Nanobody design against the Pam3 gp18 domain

A leucine in a loop of the target sits at the heart of this site, touched by every CDR of the starting nanobody. The target is the cyanophage baseplate Pam3 plug gp18 domain-containing protein of Formicincola oecophyllae, or one domain of it.

Target sequence: MITIYFEPSQYTAPPFQFSCALAEDNMTVSITWNAAAGRWYFRLQDGSFETLLYRPLIASPVDYDFNLVAGLSASSIVFREATQMFEITP

Starting nanobody: QVQLQESGGGLVQAGGSLRLSCAVSGSTLRILGADWYRQAPGKQRELVASLYFYDSTNYADSVKGRFTITRDNAKNTVYLQMNSLKPEDTAVYYCHALLKSRDDDSDLGPYWGQGTQVTVSS

The two are predicted to dock like this:
Amino acid sequence: MITIYFEPSQYTAPPFQFSCALAEDNMTVSITWNAAAGRWYFRLQDGSFETLLYRPLIASPVDYDFNLVAGLSASSIVFREATQMFEITP
Amino acid sequence: QVQLQESGGGLVQAGGSLRLSCAVSGSTLRILGADWYRQAPGKQRELVASLYFYDSTNYADSVKGRFTITRDNAKNTVYLQMNSLKPEDTAVYYCHALLKSRDDDSDLGPYWGQGTQVTVSS
Repeated sequence: MITIYFEPSQYTAPPFQFSCALAEDNMTVSITWNAAAGRWYFRLQDGSFETLLYRPLIASPVDYDFNLVAGLSASSIVFREATQMFEITP
Repeated sequence: QVQLQESGGGLVQAGGSLRLSCAVSGSTLRILGADWYRQAPGKQRELVASLYFYDSTNYADSVKGRFTITRDNAKNTVYLQMNSLKPEDTAVYYCHALLKSRDDDSDLGPYWGQGTQVTVSS
């Protein structure tokens, strides 16, 4: 399991971004503020920067995993509310 | 209204083949990912096959080499090709899918189908 602390920056584009290896490919995660919805969004891109997913960033409570790539990857990506960390299981 | 409709089940002799289909209703929807599950009487529903990003696949050990999950994006349909069927494969088979709306590019689901019976006689 790999952990990455959520640290958005208002002065870079995108505000927060990291690379991670999923079973299917190396991916780029970007977390951007969606002003129309008033919340953070989770964007997953492949190596060609094709957007594969764009959905609300849903935080997981301490006792349950909302896998952000459930049904689409053999890996998992969870955003843990209590720690403000992404938990990646390749 | 989103609906997944399975078809292609039936009675088949051991060693035979069937192809299950799961069609997505709605002209504005497309499949992001899909799974097939099965449930035999008195047993829990179990995952059989998954279709992930780039059509990458995963299979339960009990069906590897015999079953193949595929899709046809033009027909908005997912298939499960089942070869070398055994009596142990007898179950109701369910498709389970995540969808994307073409209208606003939003992710929808997951949704379950109604199920299709597969019966493999000895």

All structures and binding outcomes here are predictions, with no measurements behind them. Numbering is sequential along each chain, not by an antibody scheme. Each design edits the best nanobody so far, called the reference, and is compared with it.

Initially, binder Leu32 (CDR1), Tyr52 and Phe53 (CDR2) and Leu98 (CDR3) surround that leucine, target Leu72. Binder Tyr54 hydrogen-bonds to target Asp25 and Asp46, and binder Asp107 forms a salt bridge with target Arg55.

Design 1 changes leucine 32 to asparagine and is predicted to bind better. The position trades a nonpolar contact with target Leu72 for a hydrogen bond to the backbone of target Leu52, which plausibly favors a polar partner. Binder Asp107 leaves its salt bridge to pair backbones with target Tyr54, which binder Ser106 also meets, and binder Phe53 reaches target Met27. This becomes the reference.

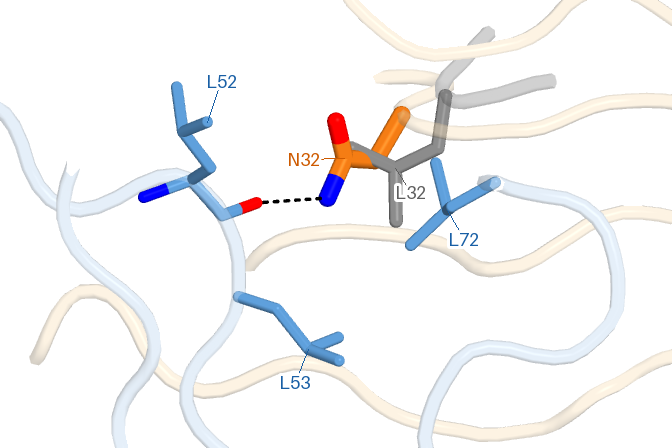
Leucine 32 to asparagine near target Leu52, Leu53 and Leu72, with the old side chain gray, the new one orange and target residues blue. Throughout, dashed lines are the polar contacts of just the one model drawn; only those that persist from model to model count as bonds in the text.

Design 2 combines asparagine 32 to glycine with serine 106 to threonine in CDR3, and predicted affinity is about level. Gly32 has no lasting contact, while Thr106 still rests on target Tyr54. The asparagine's hydrogen bond may be dispensable, unless threonine compensates. Neither edit is kept.

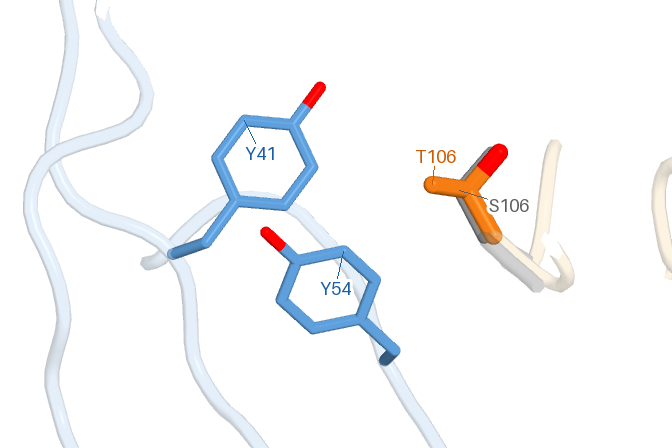
Serine 106 to threonine, with target Tyr41 and Tyr54.

In design 3, aspartate 35 to tyrosine (CDR1) and aspartate 104 to asparagine (CDR3) are together predicted to impair binding. Tyr35 presses against target Gly71, which aspartate only grazes, and position 104 stays marginal. Binder Tyr54 loses target Met27, perhaps because the added ring shifts the fit.

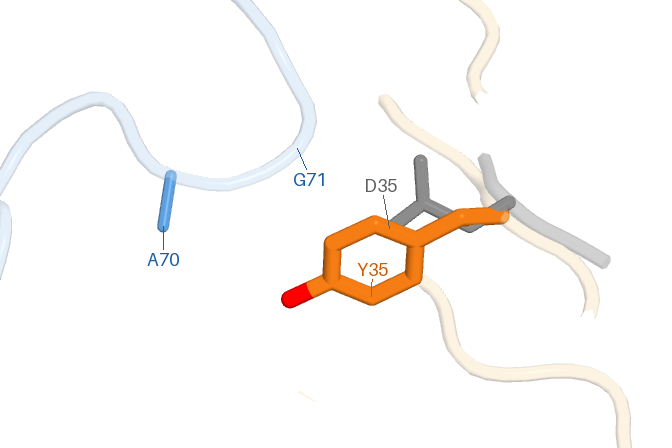
Aspartate 35 to tyrosine, beside target Ala70 and Gly71.

Design 4 takes leucine 98 to asparagine and proline 110 to histidine, both in CDR3, and predicted affinity rises. Asn98 keeps contact with target Leu72. Where proline only brushes target Arg55, His110 hydrogen-bonds to the backbone of target Ala70, a possible source of the gain. Binder Asn32 gains target Leu72 and binder Asp107 gains target Arg55, while some contacts with target Met27 and Tyr54 lapse. Both edits enter the reference.

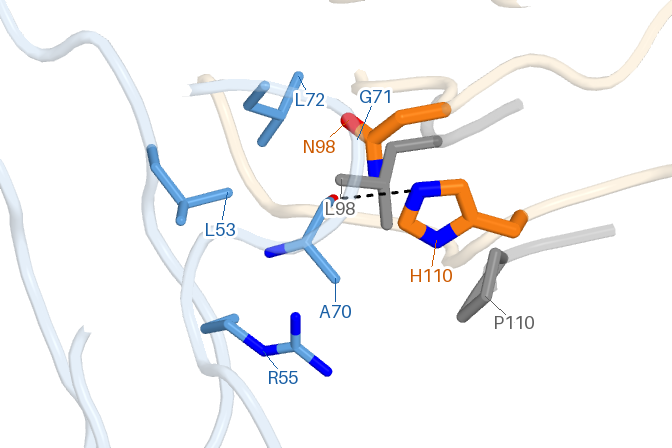
Leucine 98 to asparagine and proline 110 to histidine, near target Arg55, Ala70 and Leu72.

With tyrosine 52 to glycine, design 5 is far less likely to bind, by the model. The tyrosine covers target Glu24 and the loop from Gly71 to Ala74. Without it the nanobody cannot be placed reliably, suggesting that this broad ring is an anchor.

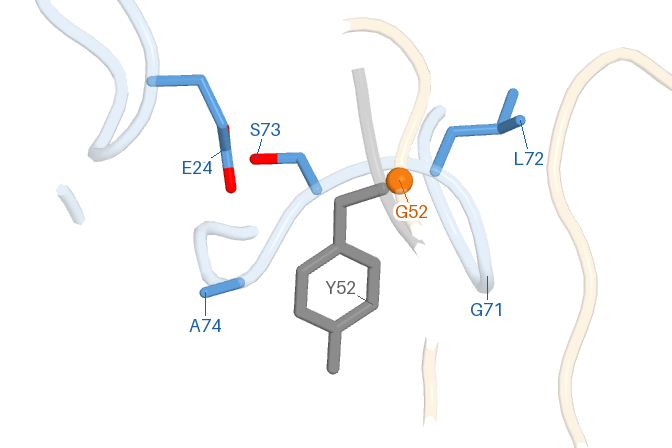
Tyrosine 52 to glycine, laid onto the reference pose, with target Glu24 and Gly71 through Ala74.

Design 6, serine 56 to asparagine in CDR2, is predicted to bind about equally well. The longer side chain makes fuller contact with target Glu24, apparently to little benefit, so the reference stands.

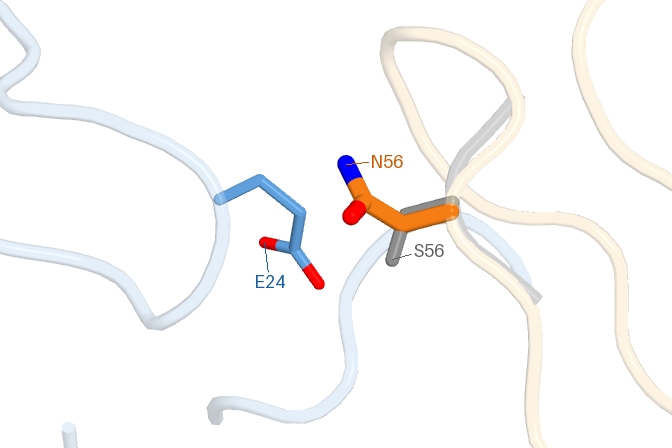
Serine 56 to asparagine, next to target Glu24.

Design 7 pairs phenylalanine 53 to tryptophan with asparagine 98 to aspartate and is predicted to bind worse. The larger ring leaves target Glu24 and reaches Met27 and Val69, while binder Asp98 forms a salt bridge with target Arg55. However, binder Asn32, Asp107 and His110 lose their hydrogen bonds to the target backbone, which may outweigh those gains.

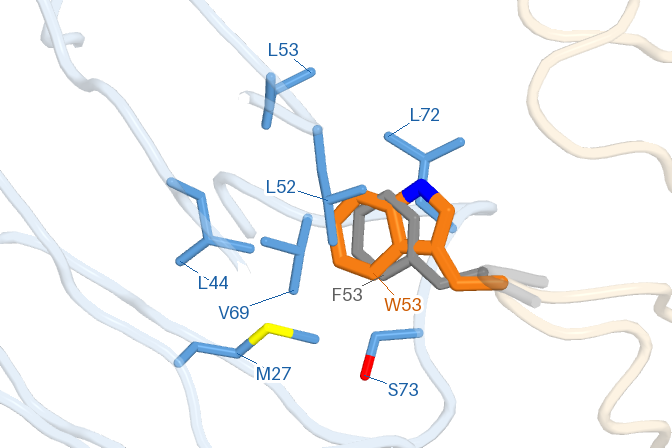
Phenylalanine 53 to tryptophan, among target Met27, Leu44, Leu52, Val69 and Leu72.

For design 8, leucine 51 to isoleucine and tyrosine 54 to isoleucine in CDR2, predicted affinity falls sharply. No dependable complex emerges. Binder Leu51 hardly meets the target, so the likelier cause is losing Tyr54, whose hydrogen bond to target Asp25 an isoleucine side chain cannot make.

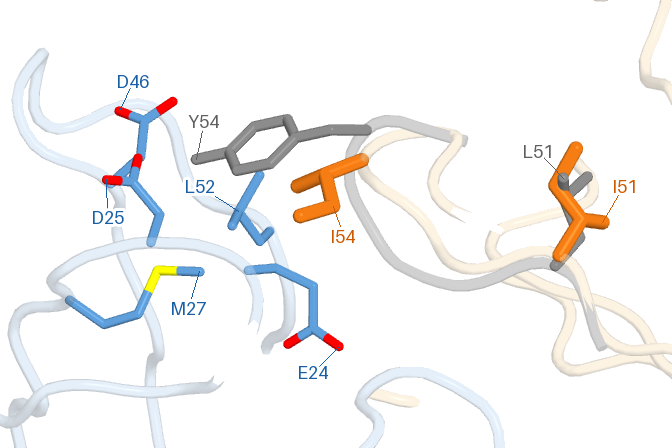
Leucine 51 to isoleucine and tyrosine 54 to isoleucine, laid onto the reference pose near target Glu24, Asp25 and Met27.

Design 9 brings aspartate 35 to histidine and leucine 108 to phenylalanine (CDR3), a pair predicted to improve binding. His35 lies against target Gly71 and hydrogen-bonds to its backbone, a bond neither aspartate nor tyrosine makes. Binder Asn98 takes over from His110 in bonding to target Ala70, and binder Asp105 pairs backbones with target Tyr54. Position 108 has no stable contact before or after, though it could act indirectly. This is the new reference.

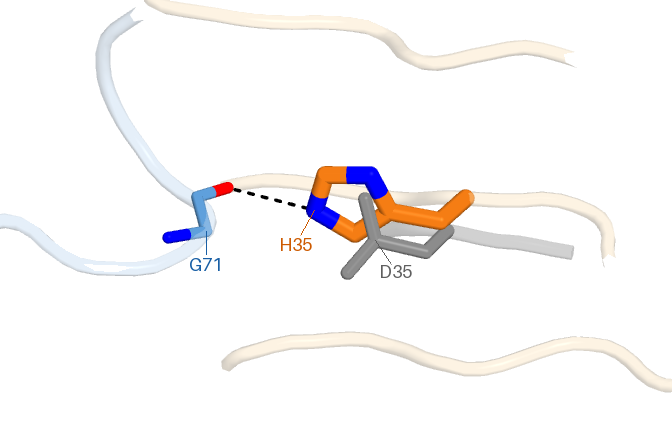
Aspartate 35 to histidine, beside target Gly71.

Design 10 returns asparagine 98 to leucine, and the model finds it less likely to bind. Leucine still touches target Gly71 and Leu72 but cannot hydrogen-bond to Ala70. Although binder Phe108 gains target Leu53, CDR3 loses its backbone pairing with target Tyr54. This lone edit suggests that the amide helps hold CDR3 in place.

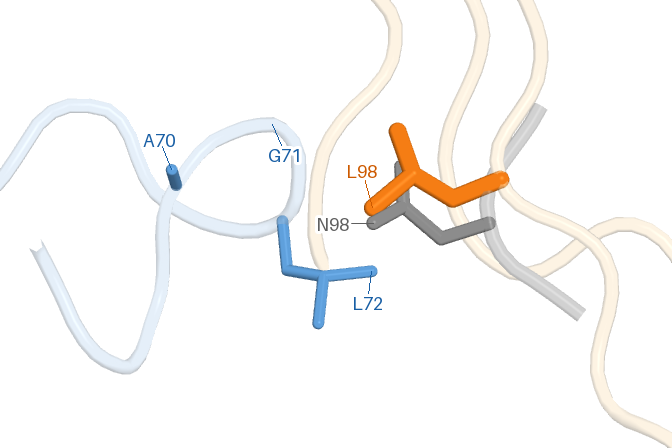
Asparagine 98 to leucine, with target Ala70, Gly71 and Leu72.

Phenylalanine 53 to tyrosine and serine 56 to isoleucine give design 11, which is predicted to bind much worse. Its placement is uncertain. Phe53 normally nestles among target Leu44, Leu52 and Leu72, where a hydroxyl may be costly to bury, but isoleucine near target Glu24 could also contribute.

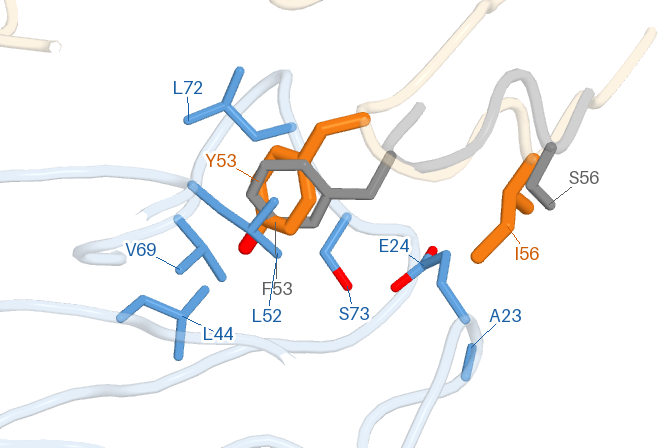
Phenylalanine 53 to tyrosine and serine 56 to isoleucine, laid onto the reference pose near target Glu24, Leu44 and Leu72.

Design 12 changes tyrosine 52 to phenylalanine and phenylalanine 53 to tyrosine, and predicted affinity falls steeply. Again the model settles on no reliable arrangement. A hydroxyl leaves the ring covering the target loop and appears on the ring facing the leucines, so aromatic character alone seems insufficient.

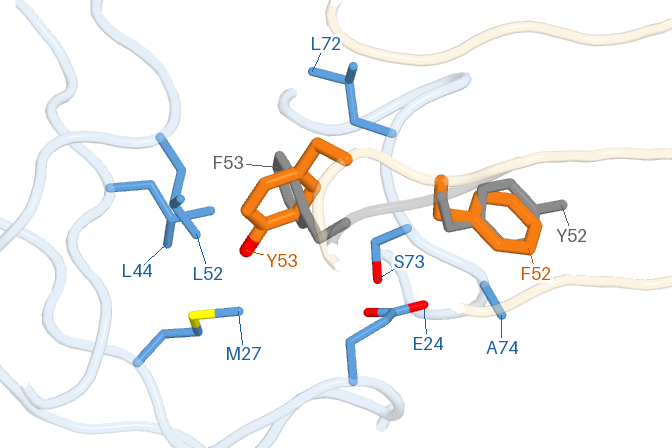
Tyrosine 52 to phenylalanine and phenylalanine 53 to tyrosine, laid onto the reference pose near target Glu24, Leu44 and Leu72.

In design 13, tyrosine 54 to arginine with aspartate 107 to glutamine is predicted to impair binding severely. Arg54 forms salt bridges with target Asp25 and Asp46 but loses Met27, and Gln107 lets go of target Leu53 and Tyr54. Binder Asp105 turns to target Arg43 and Thr51, and binder Asn98 loses its hydrogen bond. Charge pairing seems a poor substitute for the original fit.

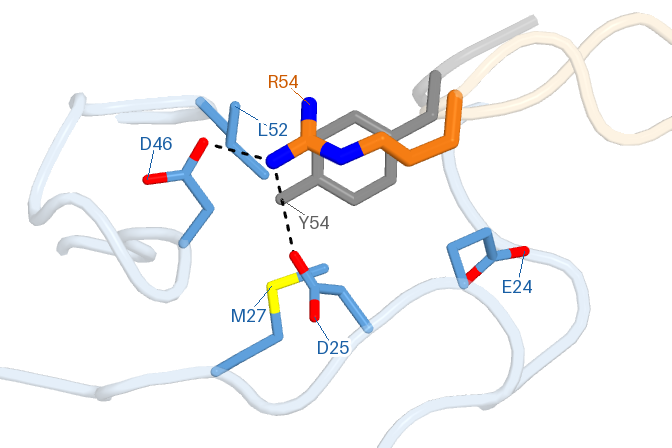
Tyrosine 54 to arginine, with target Glu24, Asp25, Met27 and Asp46.

Design 14, histidine 35 to serine plus aspartate 105 to threonine, leaves predicted affinity essentially unchanged. Ser35 loses target Gly71, Thr105 only skims target Thr51, Leu53 and Tyr54, and binder His110 replaces Asn98 at target Ala70. The contacts do not explain why the losses cost so little. The reference stays.

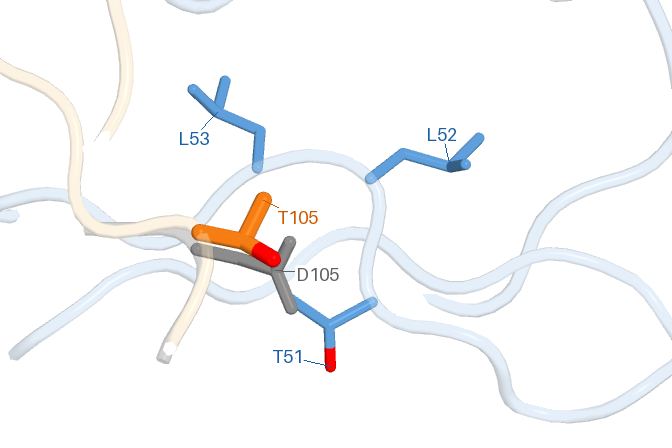
Aspartate 105 to threonine, near target Thr51, Leu52 and Leu53.

Design 15 joins asparagine 98 to leucine with aspartate 107 to leucine and is predicted to bind far worse. The bond to target Ala70 disappears, Leu107 disengages, and binder Asp105 swaps target Tyr54 for Arg43 and Thr51. The drop exceeds that from Leu98 alone, suggesting that Asp107 supports CDR3's pairing with the target strand.

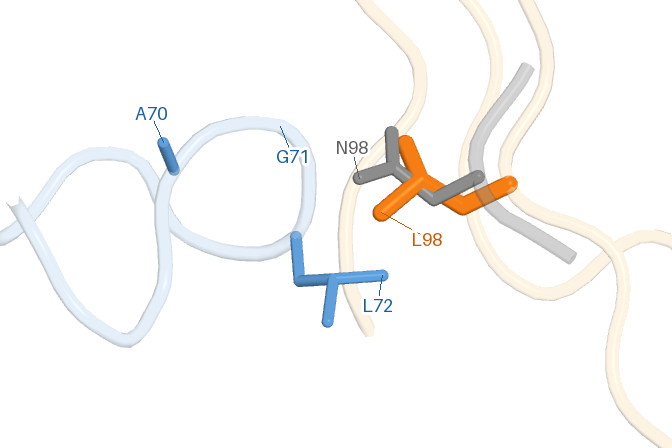
Asparagine 98 to leucine, beside target Ala70 through Leu72.

With phenylalanine 53 to valine and aspartate 105 to threonine, design 16 is much less likely to bind, by the model. Val53 keeps the backbone bond to target Leu72 but falls short of Leu44, Leu52 and Ser73. Binder Thr105 and Asn98 lack the reference's hydrogen bonds. Since design 14 tolerates Thr105, the missing ring is the likelier cause.

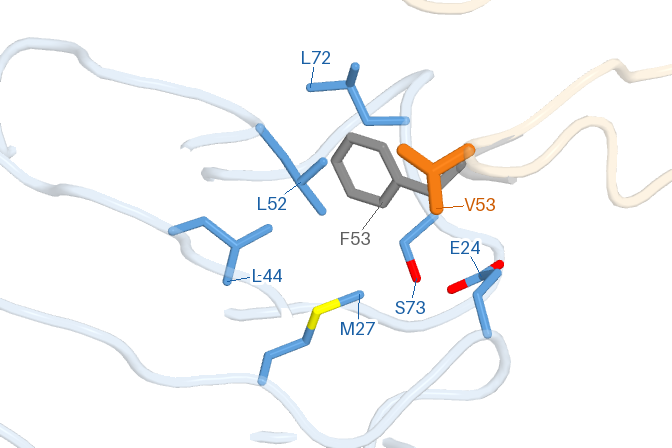
Phenylalanine 53 to valine, among target Glu24, Leu44, Leu52 and Leu72.

Design 17 takes phenylalanine 53 to glycine and tyrosine 54 to valine, and predicted affinity falls heavily. The model gives no trustworthy complex, plausibly because both the ring among the target leucines and the hydroxyl serving target Asp25 and Asp46 are gone.

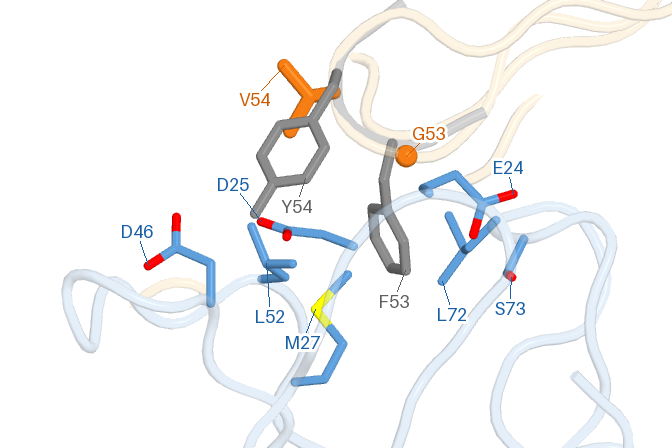
Phenylalanine 53 to glycine and tyrosine 54 to valine, laid onto the reference pose near target Asp25, Leu44, Asp46 and Leu72.

Design 18, serine 56 to glycine with lysine 100 to glutamine in CDR3, is predicted to bind much worse. It has no reliable placement. Ser56 only grazes target Glu24, as Lys100 does target Thr51 and Leu52, so direct contacts do not account for the result.

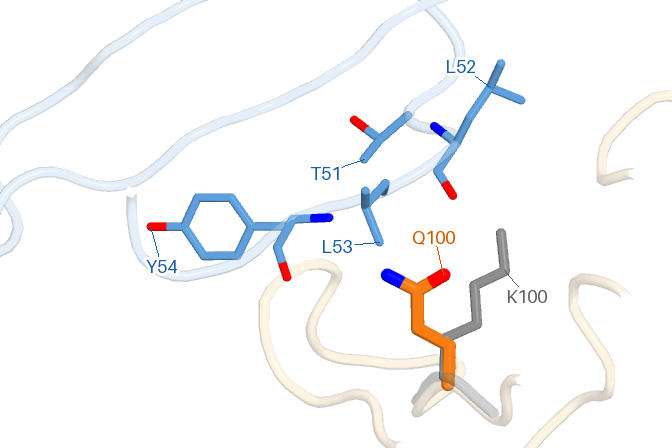
Lysine 100 to glutamine, laid onto the reference pose near target Thr51 through Tyr54.

The best overall is design 9, predicted to bind far better than the start, with a confidently modelled interface. It carries Asn32, His35, Asn98, Phe108 and His110.

Final nanobody: QVQLQESGGGLVQAGGSLRLSCAVSGSTLRINGAHWYRQAPGKQRELVASLYFYDSTNYADSVKGRFTITRDNAKNTVYLQMNSLKPEDTAVYYCHANLKSRDDDSDFGHYWGQGTQVTVSS

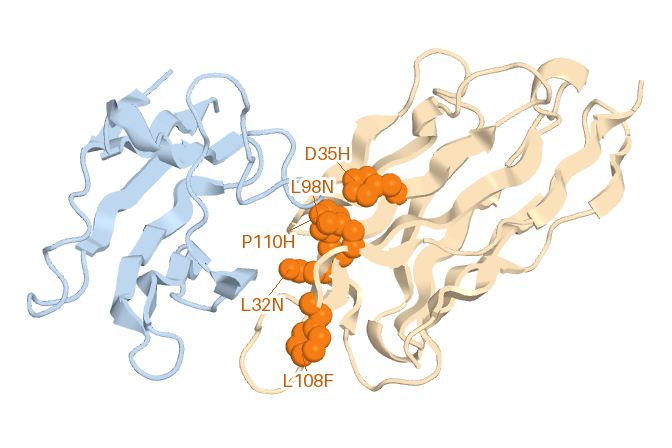
The final complex, with the target pale blue, the binder pale orange and side chains that differ from the start as orange spheres.

The predictions favor an aromatic CDR2 core: Tyr52 across the target's Gly71 to Ala74 loop, a nonpolar Phe53 among target Leu44, Leu52 and Leu72, and Tyr54 offering a ring to target Met27 and a hydroxyl to Asp25 and Asp46. Every design that alters this core is predicted to bind worse, though only Tyr52 is edited alone.

Around the core, they favor hydrogen bonds to the target backbone, with binder Asn98 at target Ala70 and binder Asp107 paired with target Tyr54. Binder Asn32, His35 and Asp105 make similar bonds but appear more replaceable. The predictions argue against shrinking the core rings, placing leucine at binder position 98 or 107, trading backbone bonds for salt bridges, and assuming that lightly engaged residues such as binder Ser56 and Lys100 can be changed freely.